# Side-chain changes in a minibinder against a DUF1311 protein

The target is a DUF1311 domain-containing protein from Sphingomonadales.

Target sequence: MMLLSAIMPVAFMASGSAGVIKPDCTAPVTQTDMTICAVQDFNEADRLLNAQWKITAAHMKAIDEMAKEDDGDPTYFQALLNAQRAWLQYRDSHCMTVGFYARGGSMQPMLVALCRAELTQERTKQIKALTEQ

Starting binder sequence: NETVREKVEKFKEKFAGRVSNHLENGKTSEAKIALLRSLGEEFEKVLDAIRGVEDEDEKKELIGIHYRFMVKVLEALIRS

Nothing here is measured: all structures and outcomes are computed predictions.

## Trial 1: Y67M

Q: Y67, on binder helix 3, rests against target P28, M34 and M110. Is Y67M expected to be affinity-enhancing or affinity-reducing?

A: Expected to be strongly reducing, so the start remains the running best. Methionine keeps target P28 and M34 but loses M110, and binder L47 and I63 also lose contacts. The broad aromatic ring probably spans this hydrophobic patch better than a slender chain can.

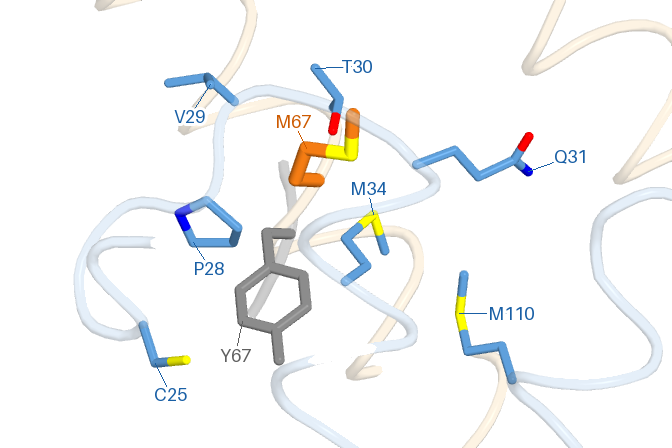
Y67M, with the old side chain in gray, the new one in orange and target residues, including P28, M34 and M110, in blue. The close-ups each come from a single predicted structure, whose polar contacts are dashed; the text follows the consensus of the predictions, so the two can differ.

## Trial 2: K32L/F43S

Q: On binder helix 2, K32 lies against target Y101 and F43 against target M34. How is predicted binding affected by K32L/F43S?

A: Positively, and both changes enter the running best. L32 stays on target Y101, while S43 only grazes target Q31 and M34. Binder S29 gains a hydrogen bond to Y101, binder E44 loses one to Q31, and binder L47 shifts from M34 to target T30. Leucine may suit the aromatic surface better than charged lysine, but neither change can be credited alone.

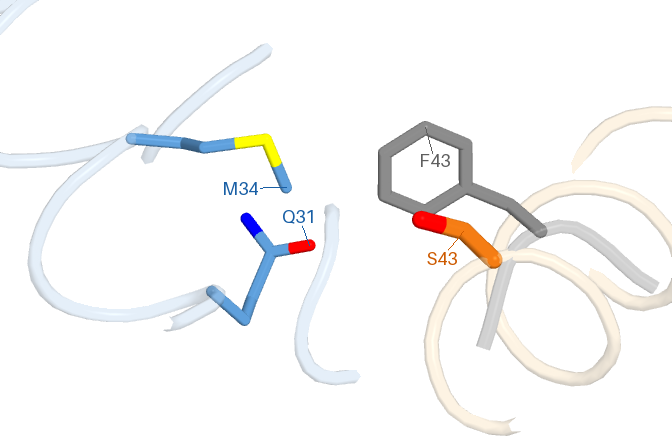
F43S beside target Q31 and M34.

## Trial 3: L74I

Q: L74, on binder helix 3, nestles among target M107, M110, L111 and L114. Should I expect L74I to leave binding intact, or change it?

A: Expect a change for the worse. Isoleucine touches the same residues, so the contacts do not explain the loss. Its branch near the backbone may fit the patch or the helix less comfortably.

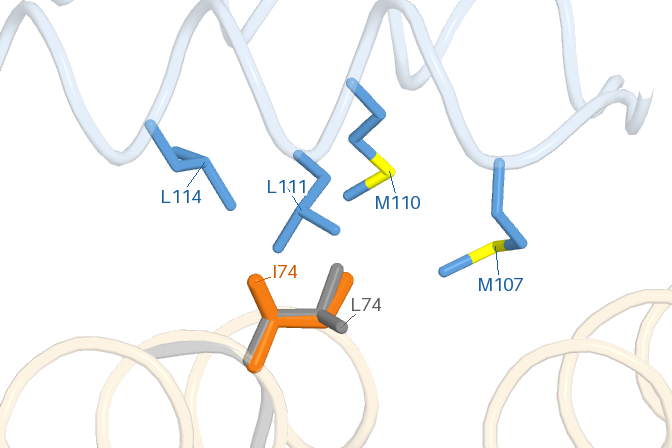
L74I among target M107, M110, L111 and L114.

## Trial 4: S43A

Q: S43, on binder helix 2, only brushes target Q31 and M34. Is predicted binding gained or reduced with S43A?

A: Reduced. Alanine skims Q31 alone. Binder L47 regains M34, but binder S29 loses its hydrogen bond and packing with target Y101. The small polar serine may suit the neighborhood of Q31 better, or subtly alter how the helix sits.

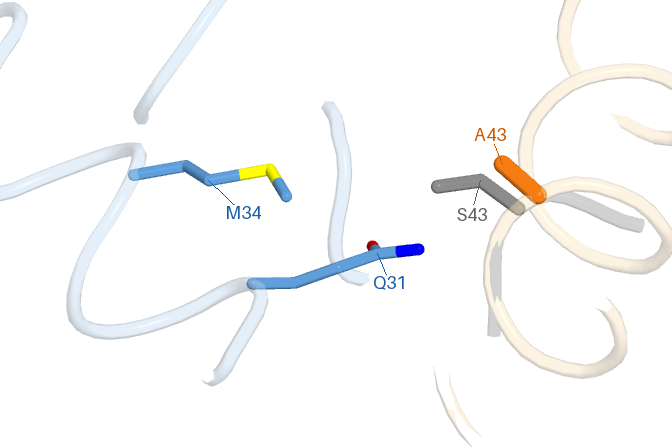
S43A beside target Q31 and M34.

## Trial 5: L47F/R79V

Q: Binder L47, on helix 2, touches target T30, and binder R79, on helix 3, forms a salt bridge with target E118. Would L47F/R79V hurt the binder's modelled grip?

A: Yes, it is predicted to weaken binding. F47 spreads over target V29, T30, Q31 and M34, but V79 hardly reaches E118, and binder Y67 loses target M110. The missing salt bridge, crowding by the new ring, or both could be responsible.

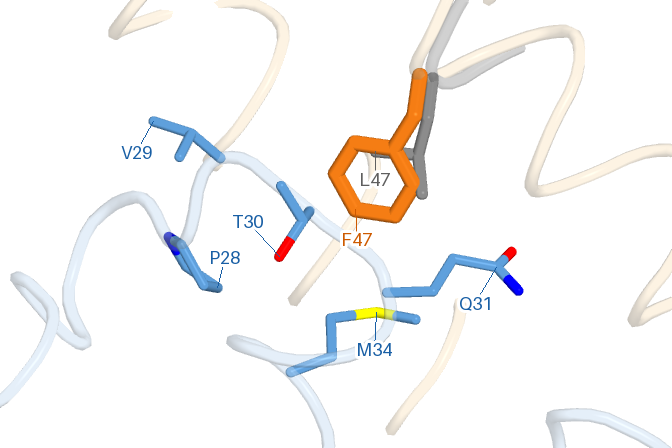
L47F near target V29, T30, Q31 and M34.

## Trial 6: E44D

Q: E44, on binder helix 2, makes only glancing contact with target Q31 and S106. How would you rate E44D as a modification to predicted binding?

A: Very harmful, most likely. Aspartate makes the same faint contacts, which leaves the large loss unexplained. Its shorter reach and poorer helix-forming tendency are possible causes.

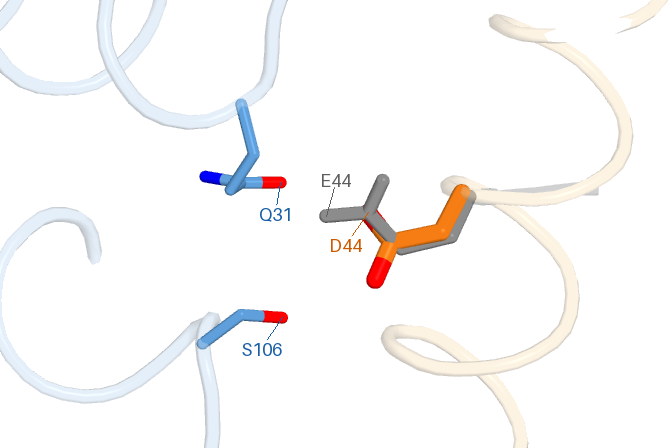
E44D with target Q31 and S106.

## Trial 7: I78R

Q: I78, near the end of binder helix 3, sits against target L111, L114, C115 and E118. Is I78R expected to enhance or reduce affinity?

A: Expected to reduce it greatly. The binder can no longer be placed reliably, so no new contacts can be trusted. Although target E118 offers an opposite charge, the site is mostly nonpolar, and burying a long, charged arginine there is probably costly.

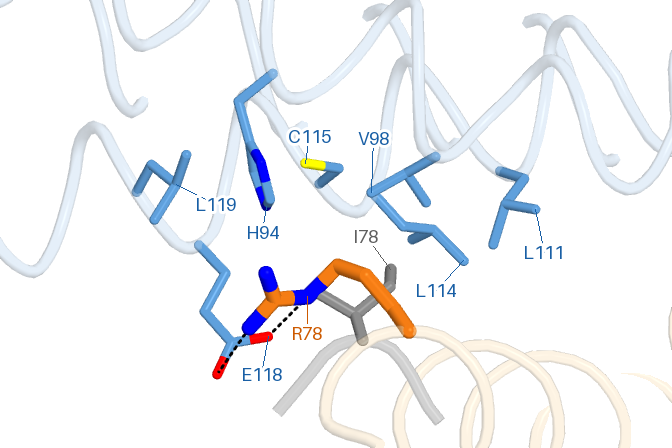
I78R with target L111, L114, C115 and E118.

## Trial 8: V71R

Q: V71, on binder helix 3, just reaches target M110 and L114. How is predicted binding affected by V71R?

A: Negatively. Arginine forms a salt bridge with target D41 and leans on L114, but binder Y67 loses M110. The ion pair apparently fails to repay the cost of fitting a long side chain one helical turn from the tyrosine.

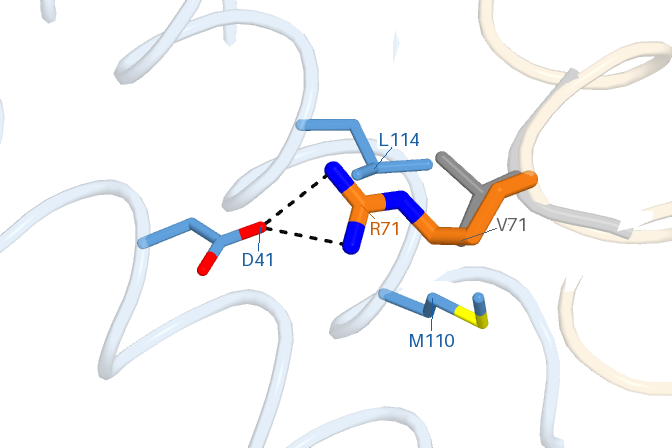
V71R with target D41, M110 and L114.

## Trial 9: G40E

Q: G40, on binder helix 2, has no side chain and scarcely meets target M107. Should I expect G40E to leave binding intact, or change it?

A: Expect a change for the better; G40E joins K32L/F43S in the running best. Glutamate lies along target G105, S106 and M107 and hydrogen-bonds to both the backbone and side chain of S106. Binder L39 also gains contact with M107, while binder S29 eases off target Y101. The glutamate likely fills empty space and caps the start of a target helix, where exposed backbone NH groups welcome a carboxylate.

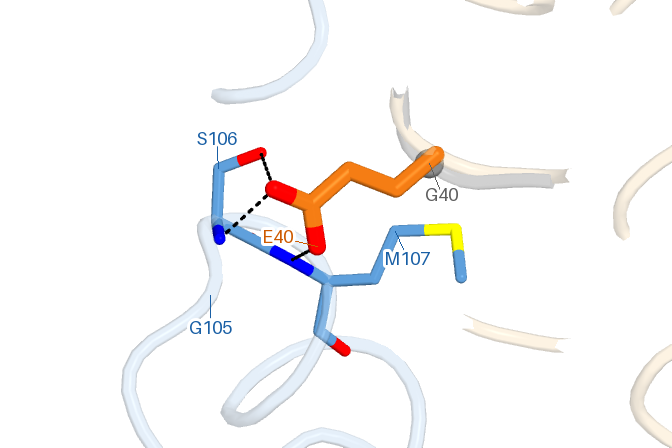
G40E beside target G105, S106 and M107.

## Trial 10: L32P/Y67Q

Q: Binder L32 contacts target Y101, and binder Y67 spans target P28, M34 and M110. Is predicted binding gained or reduced with L32P/Y67Q?

A: Sharply reduced, and the model finds no dependable arrangement of the complex. Proline probably disrupts binder helix 2, while glutamine replaces helix 3's aromatic ring with a polar group. Their shares of the loss cannot be separated.

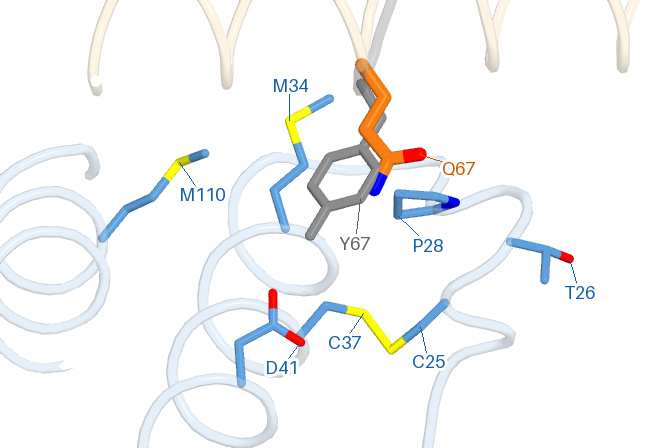
Y67Q with target P28, M34, C37 and M110.

## Trial 11: S29A

Q: S29, on binder helix 2, now has only slight contact with target Y101. Would S29A hurt the binder's modelled grip?

A: No, predicted binding holds about steady, and the running best keeps serine. Alanine brushes Y101 just as lightly, suggesting that the hydroxyl contributes little in this version of the binder.

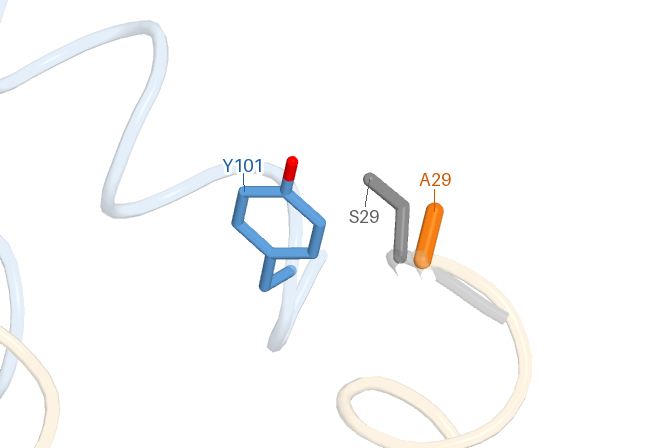
Binder change S29A beside target Y101.

## Trial 12: L47W

Q: L47, on binder helix 2, rests on target T30. How would you rate L47W as a modification to predicted binding?

A: Very harmful, most likely. Tryptophan covers target P28, V29, T30 and M34, but binder K60 loses target A27 and its salt bridge to target D24. Binder Y67 also loses target M110, as it does with L47F/R79V. A bulky ring here seems to make its contacts at the expense of helix 3.

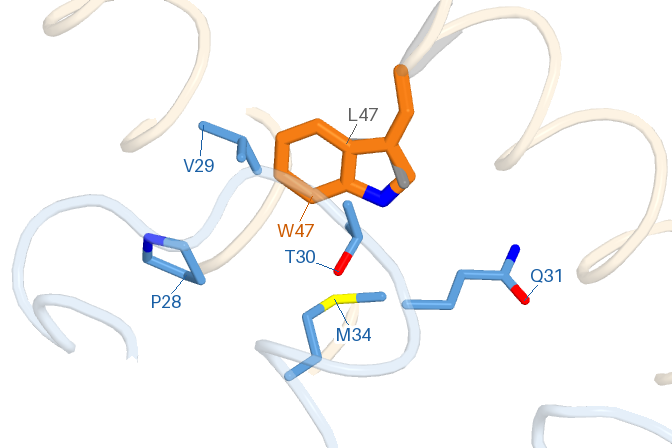
L47W near target P28, V29, T30 and M34.

## Trial 13: K60Y/Y67I

Q: On binder helix 3, K60 pairs with target D24 and touches A27, while Y67 covers target P28, M34 and M110. Is K60Y/Y67I expected to be affinity-enhancing or affinity-reducing?

A: Expected to be strongly reducing, with the binder's placement too uncertain to read contacts from. Losing either the charge or the ring could matter. Every replacement of Y67 fares badly, though only Y67M tests that position alone.

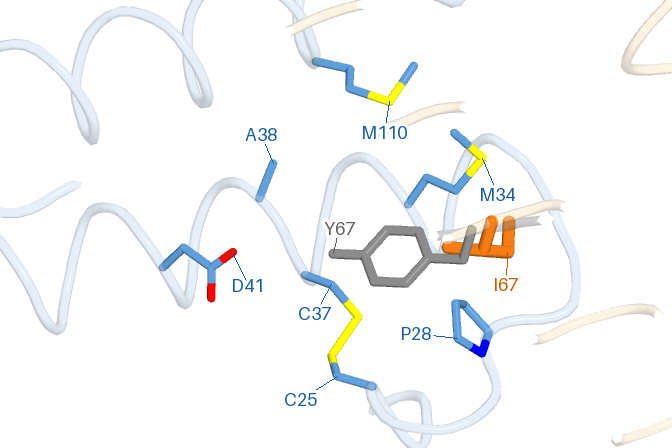
Y67I with target P28, M34, C37 and M110.

## Trial 14: V71W

Q: Binder V71 sits at the fringe of target M110 and L114. How is predicted binding affected by V71W?

A: Very negatively. Tryptophan reaches target M34, C37, A38, D41, M110 and L114, and binder Y67 picks up target V29, T30 and Q31. However, binder R51 loses its hydrogen bond to the V29 backbone, and binder K60 loses target D24 and A27. The ring probably wedges the binder into a poorer position on that loop.

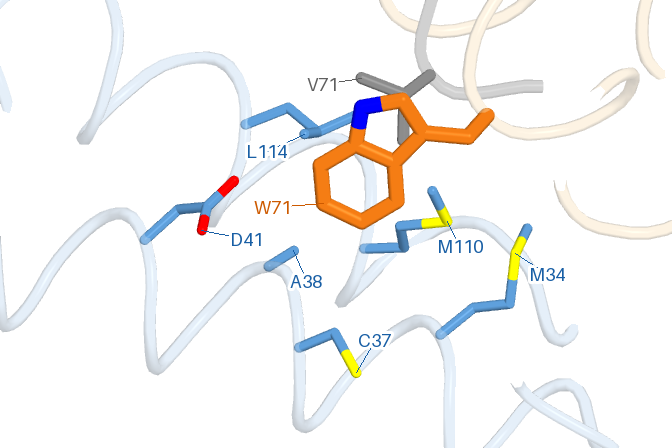
V71W with target M34, C37, A38, D41, M110 and L114.

## Trial 15: E40D

Q: Binder E40 lies along target G105, S106 and M107, hydrogen-bonding to S106. Should I expect E40D to leave binding intact, or change it?

A: Expect a change for the worse. Aspartate hydrogen-bonds to target Q31 and S106 and to the backbone of S106 and M107, but keeps close packing only with M107. Glutamate's extra length may let it cover the loop without drawing binder helix 2 toward Q31.

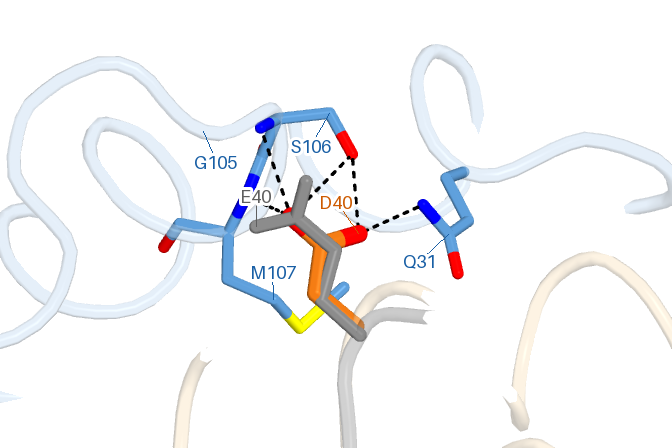
E40D with target Q31, G105, S106 and M107.

## Trial 16: L32V/V71M

Q: Binder L32 leans on target Y101, and binder V71 grazes target M110 and L114. Is predicted binding gained or reduced with L32V/V71M?

A: Reduced. V32 keeps Y101, M71 settles against M110 and L114, and binder E75 no longer sits close to the like charge of target E118. Yet binder Y67 again loses M110. Crowding at position 71 would agree with V71R and V71W, although the shorter valine at 32 may also contribute.

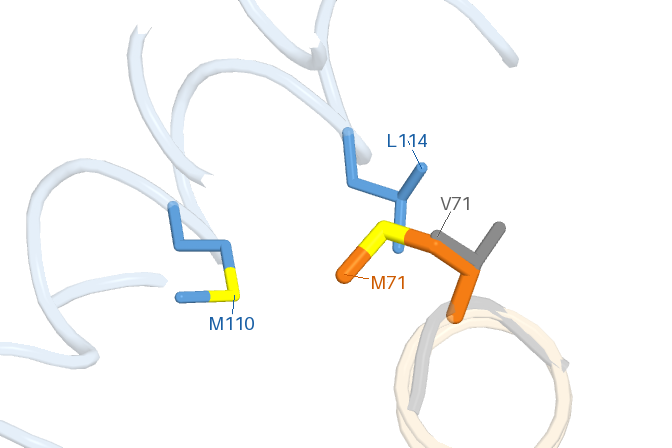
V71M beside target M110 and L114.

## Trial 17: I63A

Q: I63, on binder helix 3, presses against target loop residues A27, P28 and V29. Would I63A hurt the binder's modelled grip?

A: No, it is predicted to improve it, and I63A enters the running best. Alanine keeps only A27, and binder K60 loses its salt bridge to target D24. In exchange, binder L47 and R51 close on V29, and binder Y67 reaches target C37. The smaller side chain probably lets its neighbors seat more snugly.

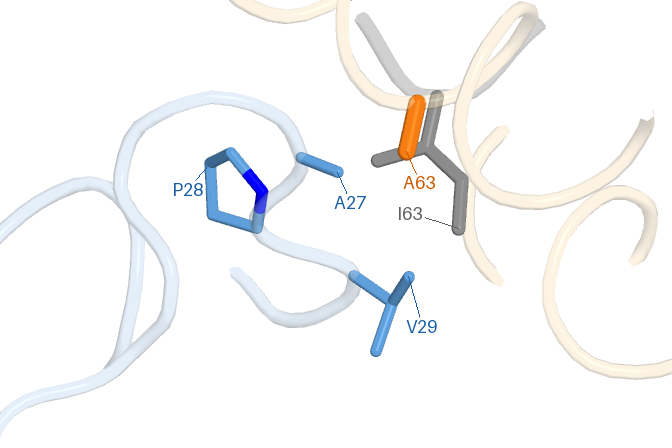
I63A beside target A27, P28 and V29.

## The final design

The overall best carries K32L/G40E/F43S/I63A. It is predicted to bind far better than the start, and its interface is modelled with confidence.

Final binder sequence: NETVREKVEKFKEKFAGRVSNHLENGKTSEALIALLRSLEEESEKVLDAIRGVEDEDEKKELAGIHYRFMVKVLEALIRS

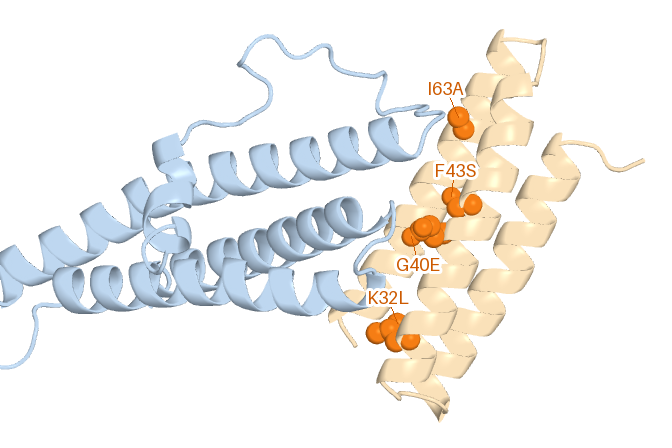
The whole final complex, with the target in pale blue, the binder in pale orange and side chains that differ from the start as orange spheres.

## What this target wants from a binder

On binder helix 3, the predictions favor tyrosine at 67, spanning target P28, M34, C37 and M110, with leucine at 74 and isoleucine at 78 on the nonpolar patch around target L111 and L114. Binder R79 adds a salt bridge to target E118, though its value is not tested alone.

On binder helix 2, they favor glutamate at 40, reaching the backbone of target S106 and M107, along with serine at 43 and glutamate at 44. Hydrophobic L32, I33 and L36 of the binder cover target Y101. Facing the target loop from A27 to T30, modest side chains do best: alanine at 63 and leucine at 47, with binder R51 hydrogen-bonding to the loop's backbone.

The predictions disfavor replacing binder Y67, enlarging positions 47 or 71, placing arginine at 78, and even the conservative changes E40D, E44D and L74I. Extra contacts at one position tend not to help when they disturb the fit of its neighbors.